# Side-chain substitutions in a minibinder against a cyanobacterial histidine kinase

The target is a histidine kinase from Cyanobacteriota, or possibly one domain of it: MTIKTILLIDDEPTIRELVQICLHDLVGWKVITAASAQAALQHLEIESPDAILLDVVMPGMDVNTFLYRFHERHSTKLIPIIFLSVIADWFTSQQLQQLGVVKAIAKPFNPLTLPDQIICALGWSVQSECESVL

The starting design is a 91-residue minibinder: GLLELKQMAKLIRNVVENQAKDDGDDPDFLKQYREVMRLIDKFENAPDKDALKVMKELARSFAKLLKDHPNPDWKDARASMMVAAEQILAQ

Here is the predicted structure of the unmutated complex.
């Protein structure tokens, strides 16, 4: 039973609440939330999450600038990034690889399977249920 | 699985209780809210063999509440809950 810490970057308060509930209640993970790119970078100065869920469609978000600043300042920590966004399917696997992003998960997502999608994408300790979450 | 059904009931309760903060003075909302809450209690007291059947009743009532009482301020969260409800109803 490994407790993970997730940083969720999303400007919709109800998405932040929903993700906190489903990740905490289904798998016992701690979720830290940020409503903006600036707030997220401030969290990253003092905390090292095990992964980042990032909405690329939010006010004031320039995803390329965020990823550049993140990789510039955190290149030694290797914190994986997953997109959680309405435009997730606009990205090819090659584009995600070039951005240093592990996977894009589309909104709307299924809250009951979100933890398994994250586990499968990141190769975290699971008992081989990746096919059931695709 | 039974774990997912128990979690779905928990998520439904949280969402409808939060929406009651906005719509709690609306008599039509309150009727649907009480039916959802009654079905949550029915699910929690159901034998495991009946859990999916009762959850389908609950998911229908919840989906109707969401459709009848939209809230643009949490559009993405509501859409994600509808995905889960529709997946359960398809089982």
């Amino acid at each position: 039973m490994t407790i993970k810490t997730i940083l969720l970057i999303d400007d919709e308060p109800t998405i932040r609440e929903l993700v906190q509930i489903c990740l905490h209640d289904l798998v016992g993970w701690k979720v830290i939330t940020a409503a903006s790119a600036q707030a997220a970078l401030q969290h990253l100065e003092i905390e090292s999450p095990d992964a980042i869920l990032l909405d690329v469609v939010m006010p004031g978000m320039d995803v390329n600038t965020f990823l550049y600043r993140f990789h510039e300042r955190h290149s030694t920590k290797l914190i994986p990034i997953i997109f959680l966004s309405v435009i997730a399917d606009w990205f090819t696997s090659q584009q995600l690889q070039q951005l240093g992003v592990v996977k894009a998960i589309a909104k709307p997502f299924n809250p009951l399977t979100l933890p398994d999608q994250i586990i499968c994408a990141l190769g975290w300790s699971v008992q081989s249920e990746c096919e059931s979450v695709l | 699985g039974l774990l997912e059904l128990k979690q779905m009931a928990k998520l439904i309760r949280n969402v409808v209780e939060n929406q009651a903060k906005d719509d709690g003075d609306d008599p039509d909302f309150l009727k649907q809210y009480r039916e959802v809450m009654r079905l949550i209690d029915k699910f929690e007291n159901a034998p495991d063999k009946d859990a999916l059947k009762v959850m389908k009743e609950l998911a229908r009532s919840f989906a109707k509440l969401l459709k009848d009482h939209p809230n643009p301020d949490w559009k993405d969260a509501r859409a994600s809950m509808m995905v889960a409800a529709e997946q359960i109803l398809a089982q």

The target site has a helical part, including Thr14, Ile15, Leu18, Ile21, Asp25 and Leu26, and a loop part, including Glu12 and the stretch from Lys107 to Leu112. The binder covers it with helix 1, helix 4 and the loop preceding helix 4.

All structures and binding outcomes here are computer predictions rather than measurements. Each mutant is built from and compared with the reference, the best design so far.

## 1. Ala84Tyr

Ala84, in binder helix 4, rests against target Leu112. Tyrosine here is predicted to be severely damaging. No reliable bound arrangement emerges, so we can only infer that the ring is too large for the space.

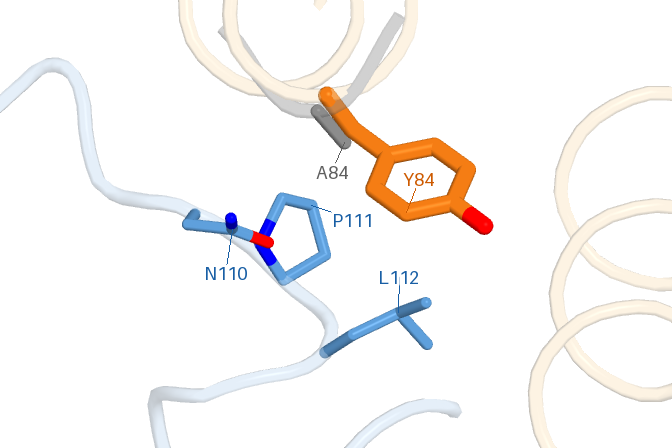
Ala84Tyr near target Asn110, Pro111 and Leu112, with the old side chain gray, the new one orange and target residues blue. Only one of the repeated predictions is pictured each time, with dashes for its possible hydrogen bonds; the text counts only contacts that most of the models share.

## 2. Leu11Ile

In helix 1, binder Leu11 touches target Ile21. The substitution is predicted to be damaging, and the mutant cannot be placed on the target with confidence. Since the two side chains are isomers, shape is the likely cause: isoleucine branches closer to the backbone.

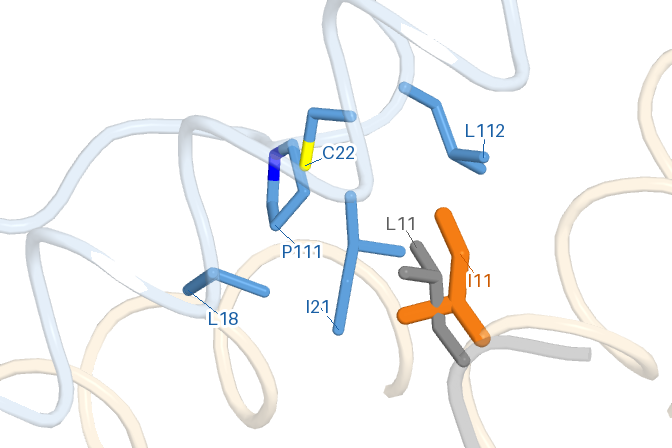
Leu11Ile among target Leu18, Ile21 and Pro111.

## 3. Glu4Tyr

Binder Glu4, early in helix 1, only grazes target Leu112. Tyrosine is predicted to be tolerated, and the reference stays. Both Tyr4 and binder Leu11 now lie against Leu112, so added contact need not bring an advantage.

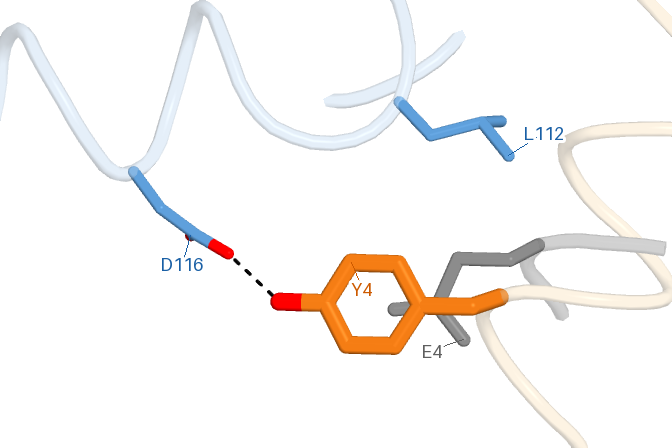
Glu4Tyr beside target Leu112 and Asp116.

## 4. Trp74Met

Trp74, in the binder loop before helix 4, lies against target Thr14. Methionine is predicted to be strongly advantageous, and this mutant becomes the reference.

Met74 still touches Thr14. Elsewhere, binder Leu3 reaches target Leu26, binder Lys10 meets target Ile21, and the backbone of binder Lys75 hydrogen-bonds to target Glu12, while binder Ala84 eases away from target Leu112. A slimmer, flexible side chain may let both helices settle better on the site.

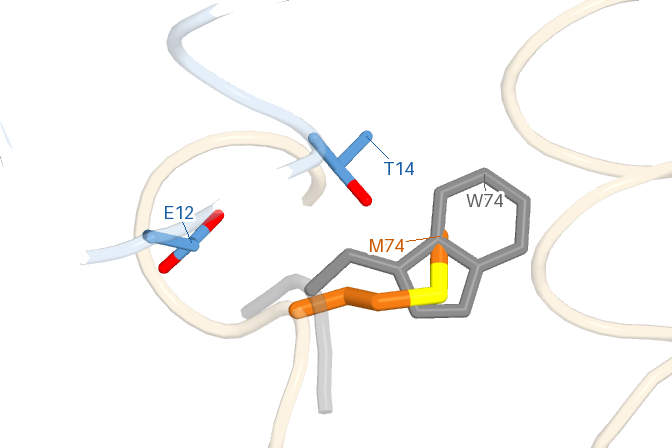
Trp74Met with target Glu12 and Thr14.

## 5. Ala84Lys

Binder Ala84 now only brushes target Asn110, Pro111 and Leu112. Lysine is predicted to be highly damaging. There is no trustworthy complex to inspect, but the similar result with tyrosine suggests a size limit.

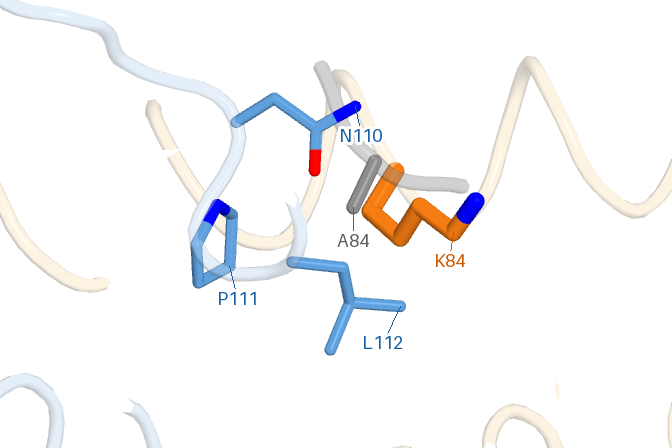
Ala84Lys facing target Asn110, Pro111 and Leu112.

## 6. Ala77Phe

Ala77, in binder helix 4, nestles among target Thr14, Ile15 and Leu18, and its backbone hydrogen-bonds to Glu12. The prediction for phenylalanine is severe damage.

The ring touches Thr14 and Leu18, but the Ile15 contact and the backbone bond disappear. In helix 1, binder Lys10 and Asn14 lose target Ile21, and Asn14 loses its hydrogen bond to target Glu17. The extra bulk probably props the binder away from the surface.

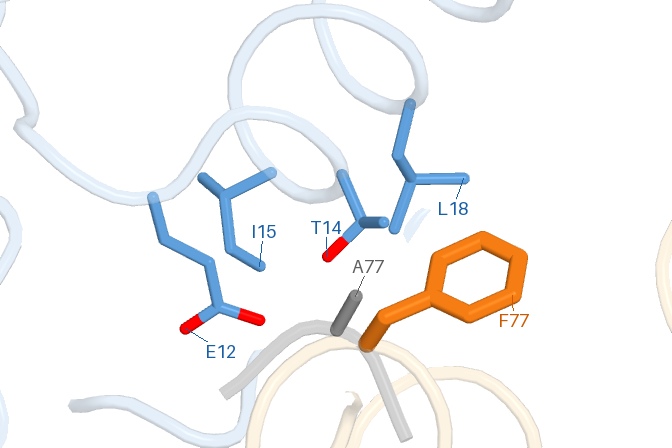
Ala77Phe with target Glu12, Thr14, Ile15 and Leu18.

## 7. Ser80Ile

Binder Ser80, in helix 4, hydrogen-bonds to the backbone of target Phe109 and touches both that residue and Pro111. Isoleucine is predicted to be damaging. It contacts Pro108, Phe109 and Pro111 but has no hydroxyl to make the bond, and the extra nonpolar contact apparently does not compensate.

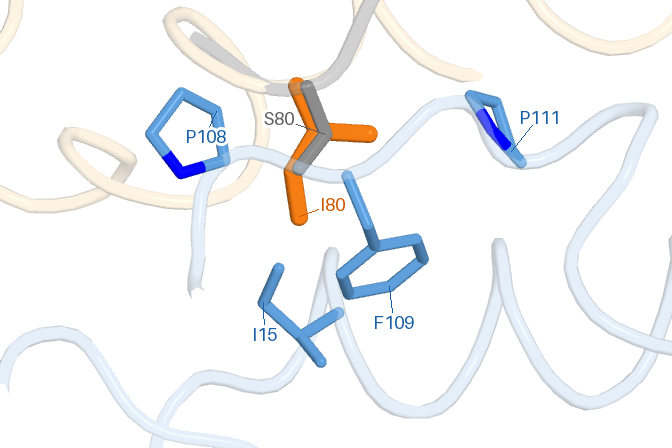
Ser80Ile against target Pro108, Phe109 and Pro111.

## 8. Ala77Ile

This substitution puts a branched side chain where binder Ala77 meets target Glu12, Thr14, Ile15 and Leu18. It is predicted to be very damaging. Ile77 keeps only Thr14 and Leu18, and binder Lys10, Leu11 and Asn14 all leave target Ile21. The trouble at this position evidently extends beyond aromatic rings.

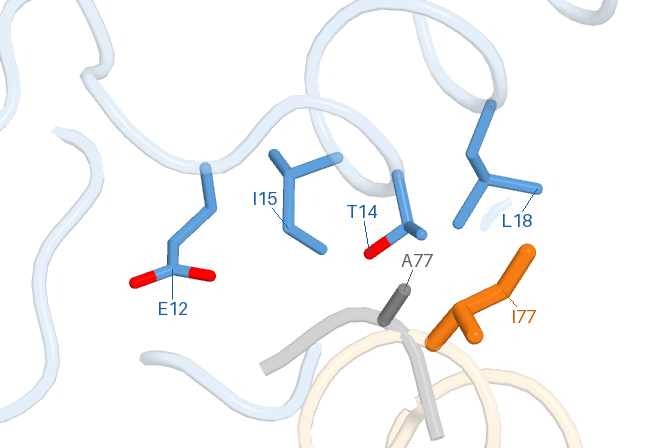
Ala77Ile near target Glu12, Thr14, Ile15 and Leu18.

## 9. Ala77Leu

Leucine replaces the same binder alanine, beside target Thr14, Ile15 and Leu18. The predicted effect is again severely damaging. Position 77 loses Ile15 and the bond to target Glu12, and helix 1 loses contacts with target Glu17 and Ile21. Leucine suits helices well, so excess volume best explains all three substitutions here.

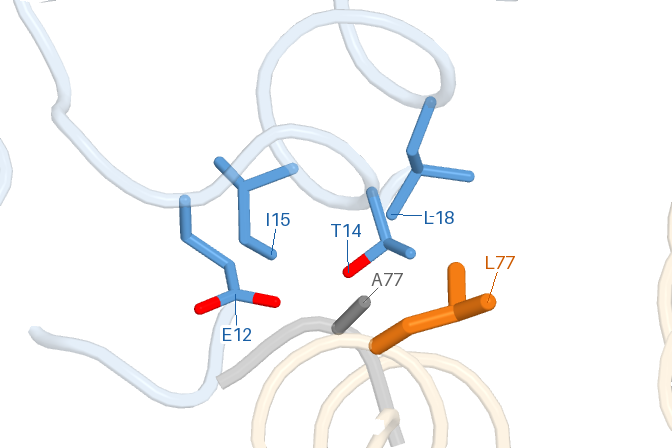
Ala77Leu among target Glu12, Thr14, Ile15 and Leu18.

## 10. Val83Ala

Val83, in binder helix 4, covers target Pro108, Phe109 and Asn110. Trimming it to alanine is predicted to be damaging. Ala83 makes no lasting contact with the target, and binder Ala79 also loses Pro108. This position seems to need enough nonpolar bulk to reach the loop.

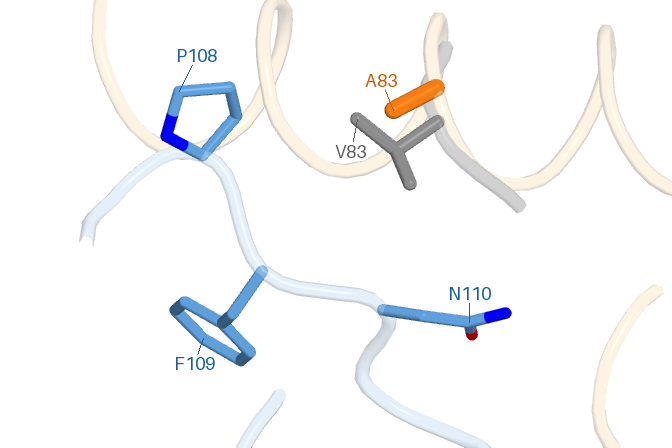
Val83Ala opposite target Pro108, Phe109 and Asn110.

## 11. Gln7Thr

Binder Gln7, in helix 1, contacts target Asp25, Leu26 and Leu112. Threonine is predicted to be advantageous and joins Met74 in the reference.

Thr7 keeps those partners and adds target Cys22. Binder Lys10 now rests on Asp25 and binder Asn18 hydrogen-bonds to target Thr14, although the bond from binder Lys75 to target Glu12 goes. Compact threonine, with its methyl group, may fit this largely nonpolar patch better than a long amide does.

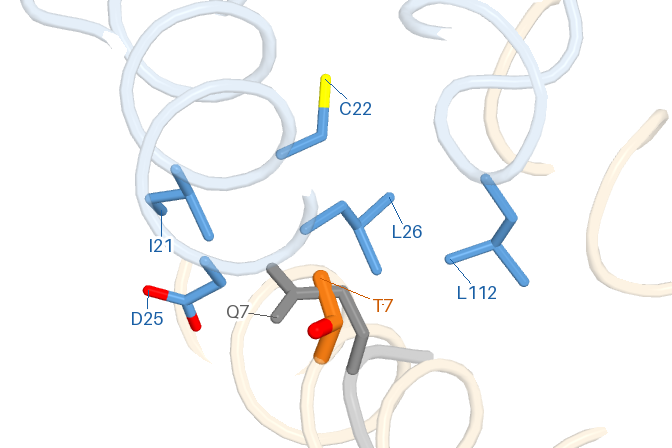
Gln7Thr with target Cys22, Asp25, Leu26 and Leu112.

## 12. Asp73Ala

Asp73, in the binder loop, has only marginal contact with target Glu12. Alanine is predicted to be tolerated and is not carried forward. Its contact is equally faint, which suggests that the charge here matters little.

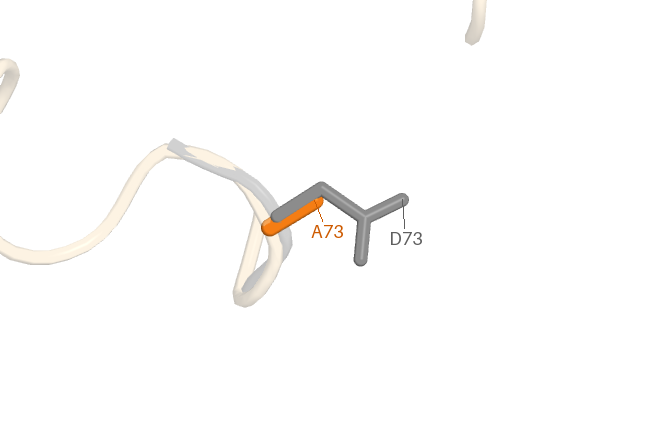
Asp73Ala, with no target residue near enough to show.

## 13. Asp76Leu

In helix 4, binder Asp76 forms a salt bridge with target Lys107, touches Ile15 and bonds through its backbone to Glu12. It also sits near the like charges of target Glu12 and Asp55. Leucine is predicted to be neutral, so the reference keeps aspartate.

Leu76 lies against target Val86 and Lys107. Relief from repulsion and new nonpolar contact may roughly offset the lost polar bonds.

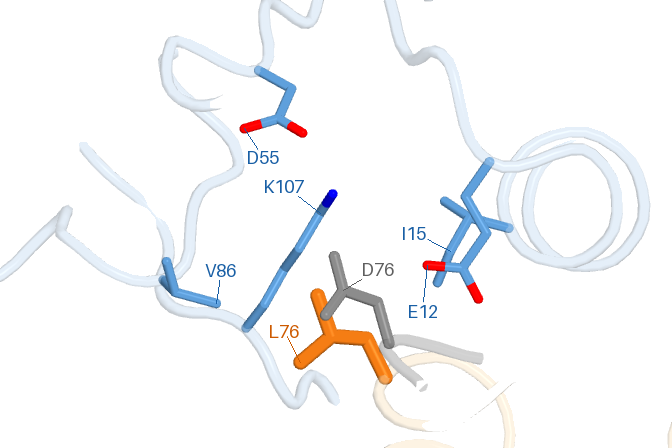
Asp76Leu among target Glu12, Asp55, Val86 and Lys107.

## 14. Ile88Val

Binder Ile88, late in helix 4, skims target Leu112. Valine is predicted to be tolerated, leaving the reference unchanged. It too scarcely reaches Leu112, as fits a position on the rim of the interface.

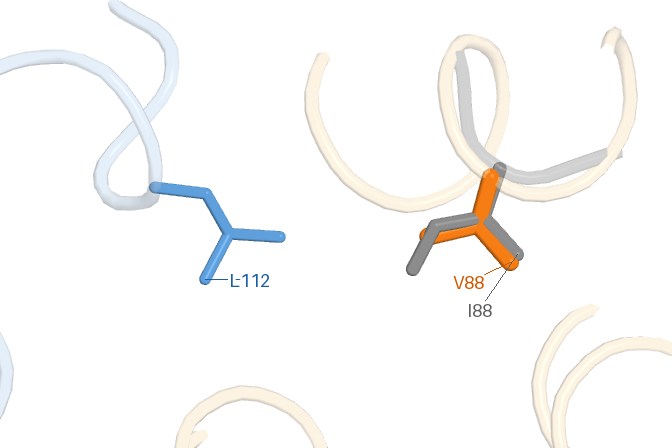
Ile88Val near target Leu112.

## 15. Ala84His

In the current reference, binder Ala84 lightly touches target Asn110 and Pro111. Histidine is predicted to be severely damaging.

His84 presses against both residues and even hydrogen-bonds to Asn110. However, binder Thr7, Met8 and Ala77 lose target Cys22, Leu112 and Leu18, respectively. Taken with tyrosine and lysine, this suggests that a large residue here disturbs the wider fit, whatever it gains locally.

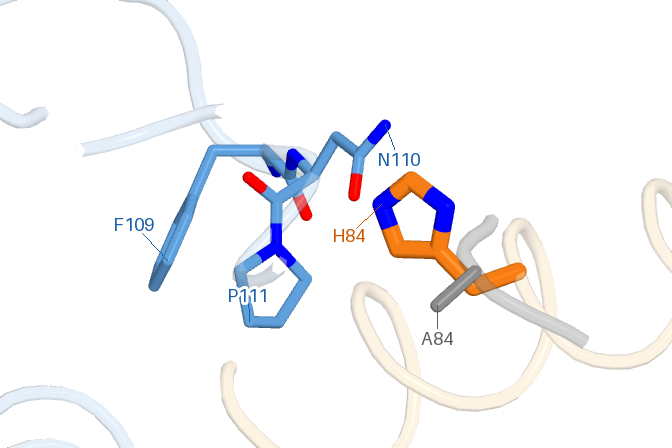
Ala84His beside target Phe109, Asn110 and Pro111.

## 16. Lys75Glu

Binder Lys75, at the start of helix 4, hardly contacts target Glu12. The charge reversal is predicted to be tolerated, and lysine stays. Glu75 is just as loosely engaged, probably too far from Glu12 for repulsion to matter.

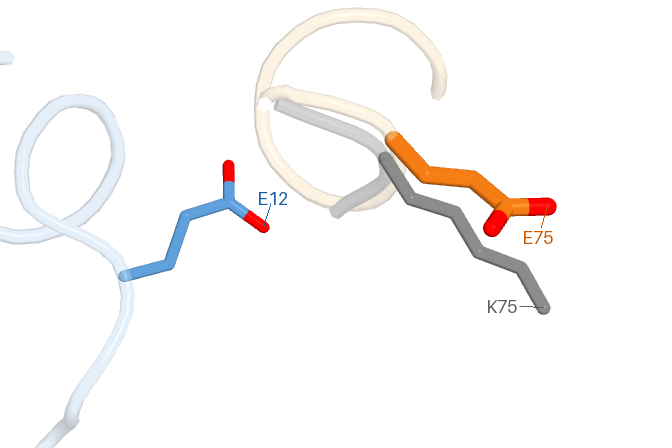
Lys75Glu near target Glu12.

## 17. Val15Leu

Val15, in binder helix 1, leans on target Leu18. Leucine is predicted to make no real difference and is not kept. Leu15 has no persistent target contact, and binder Ala77 also loses Leu18. The contacts do not explain why these losses cost so little.

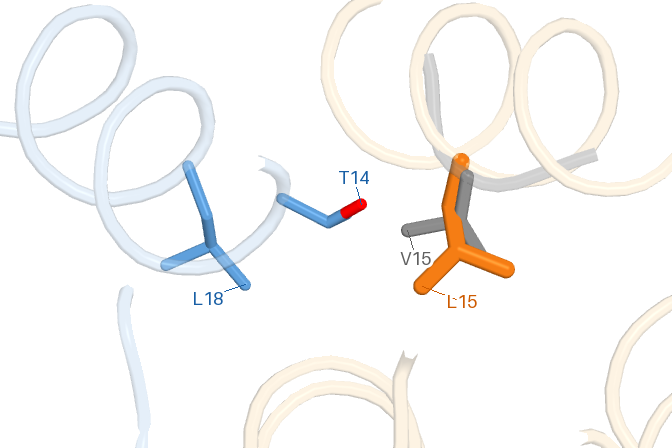
Val15Leu with target Thr14 and Leu18.

## The best design and what the target wants

The best design carries Gln7Thr and Trp74Met, together predicted to be strongly advantageous over the start, and its interface is modelled with confidence: GLLELKTMAKLIRNVVENQAKDDGDDPDFLKQYREVMRLIDKFENAPDKDALKVMKELARSFAKLLKDHPNPDMKDARASMMVAAEQILAQ

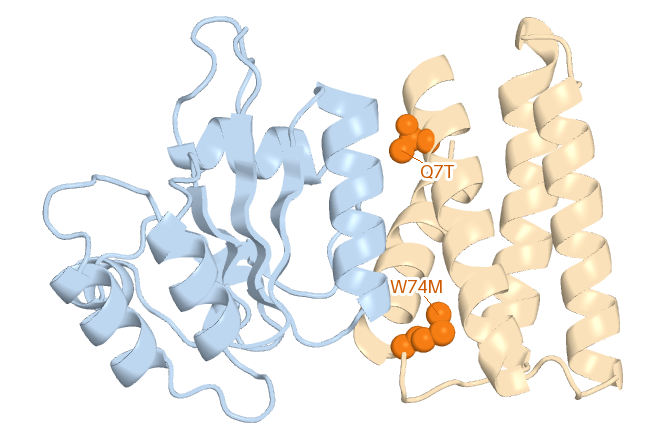
The final complex, with the target pale blue, the binder pale orange and the side chains from Gln7Thr and Trp74Met as orange spheres.

On binder helix 1, the predictions favor threonine over glutamine at position 7, facing target Cys22 and Leu26, and leucine over isoleucine at 11. In the loop, they favor methionine over tryptophan at 74, beside target Thr14. Binder Lys10 also forms a salt bridge with target Asp25, and binder Asn14 and Asn18 hydrogen-bond to target Glu17, though no mutant tests these three positions.

On helix 4, they favor a small hydrogen-bonding serine at 80 for the backbone of target Phe109, and the nonpolar reach of valine at 83 for target Pro108. Binder positions 4, 15, 73, 75, 76 and 88 each accept the one alternative tried. Above all, the predictions favor keeping alanine at 77 and 84 and avoiding bulky side chains there.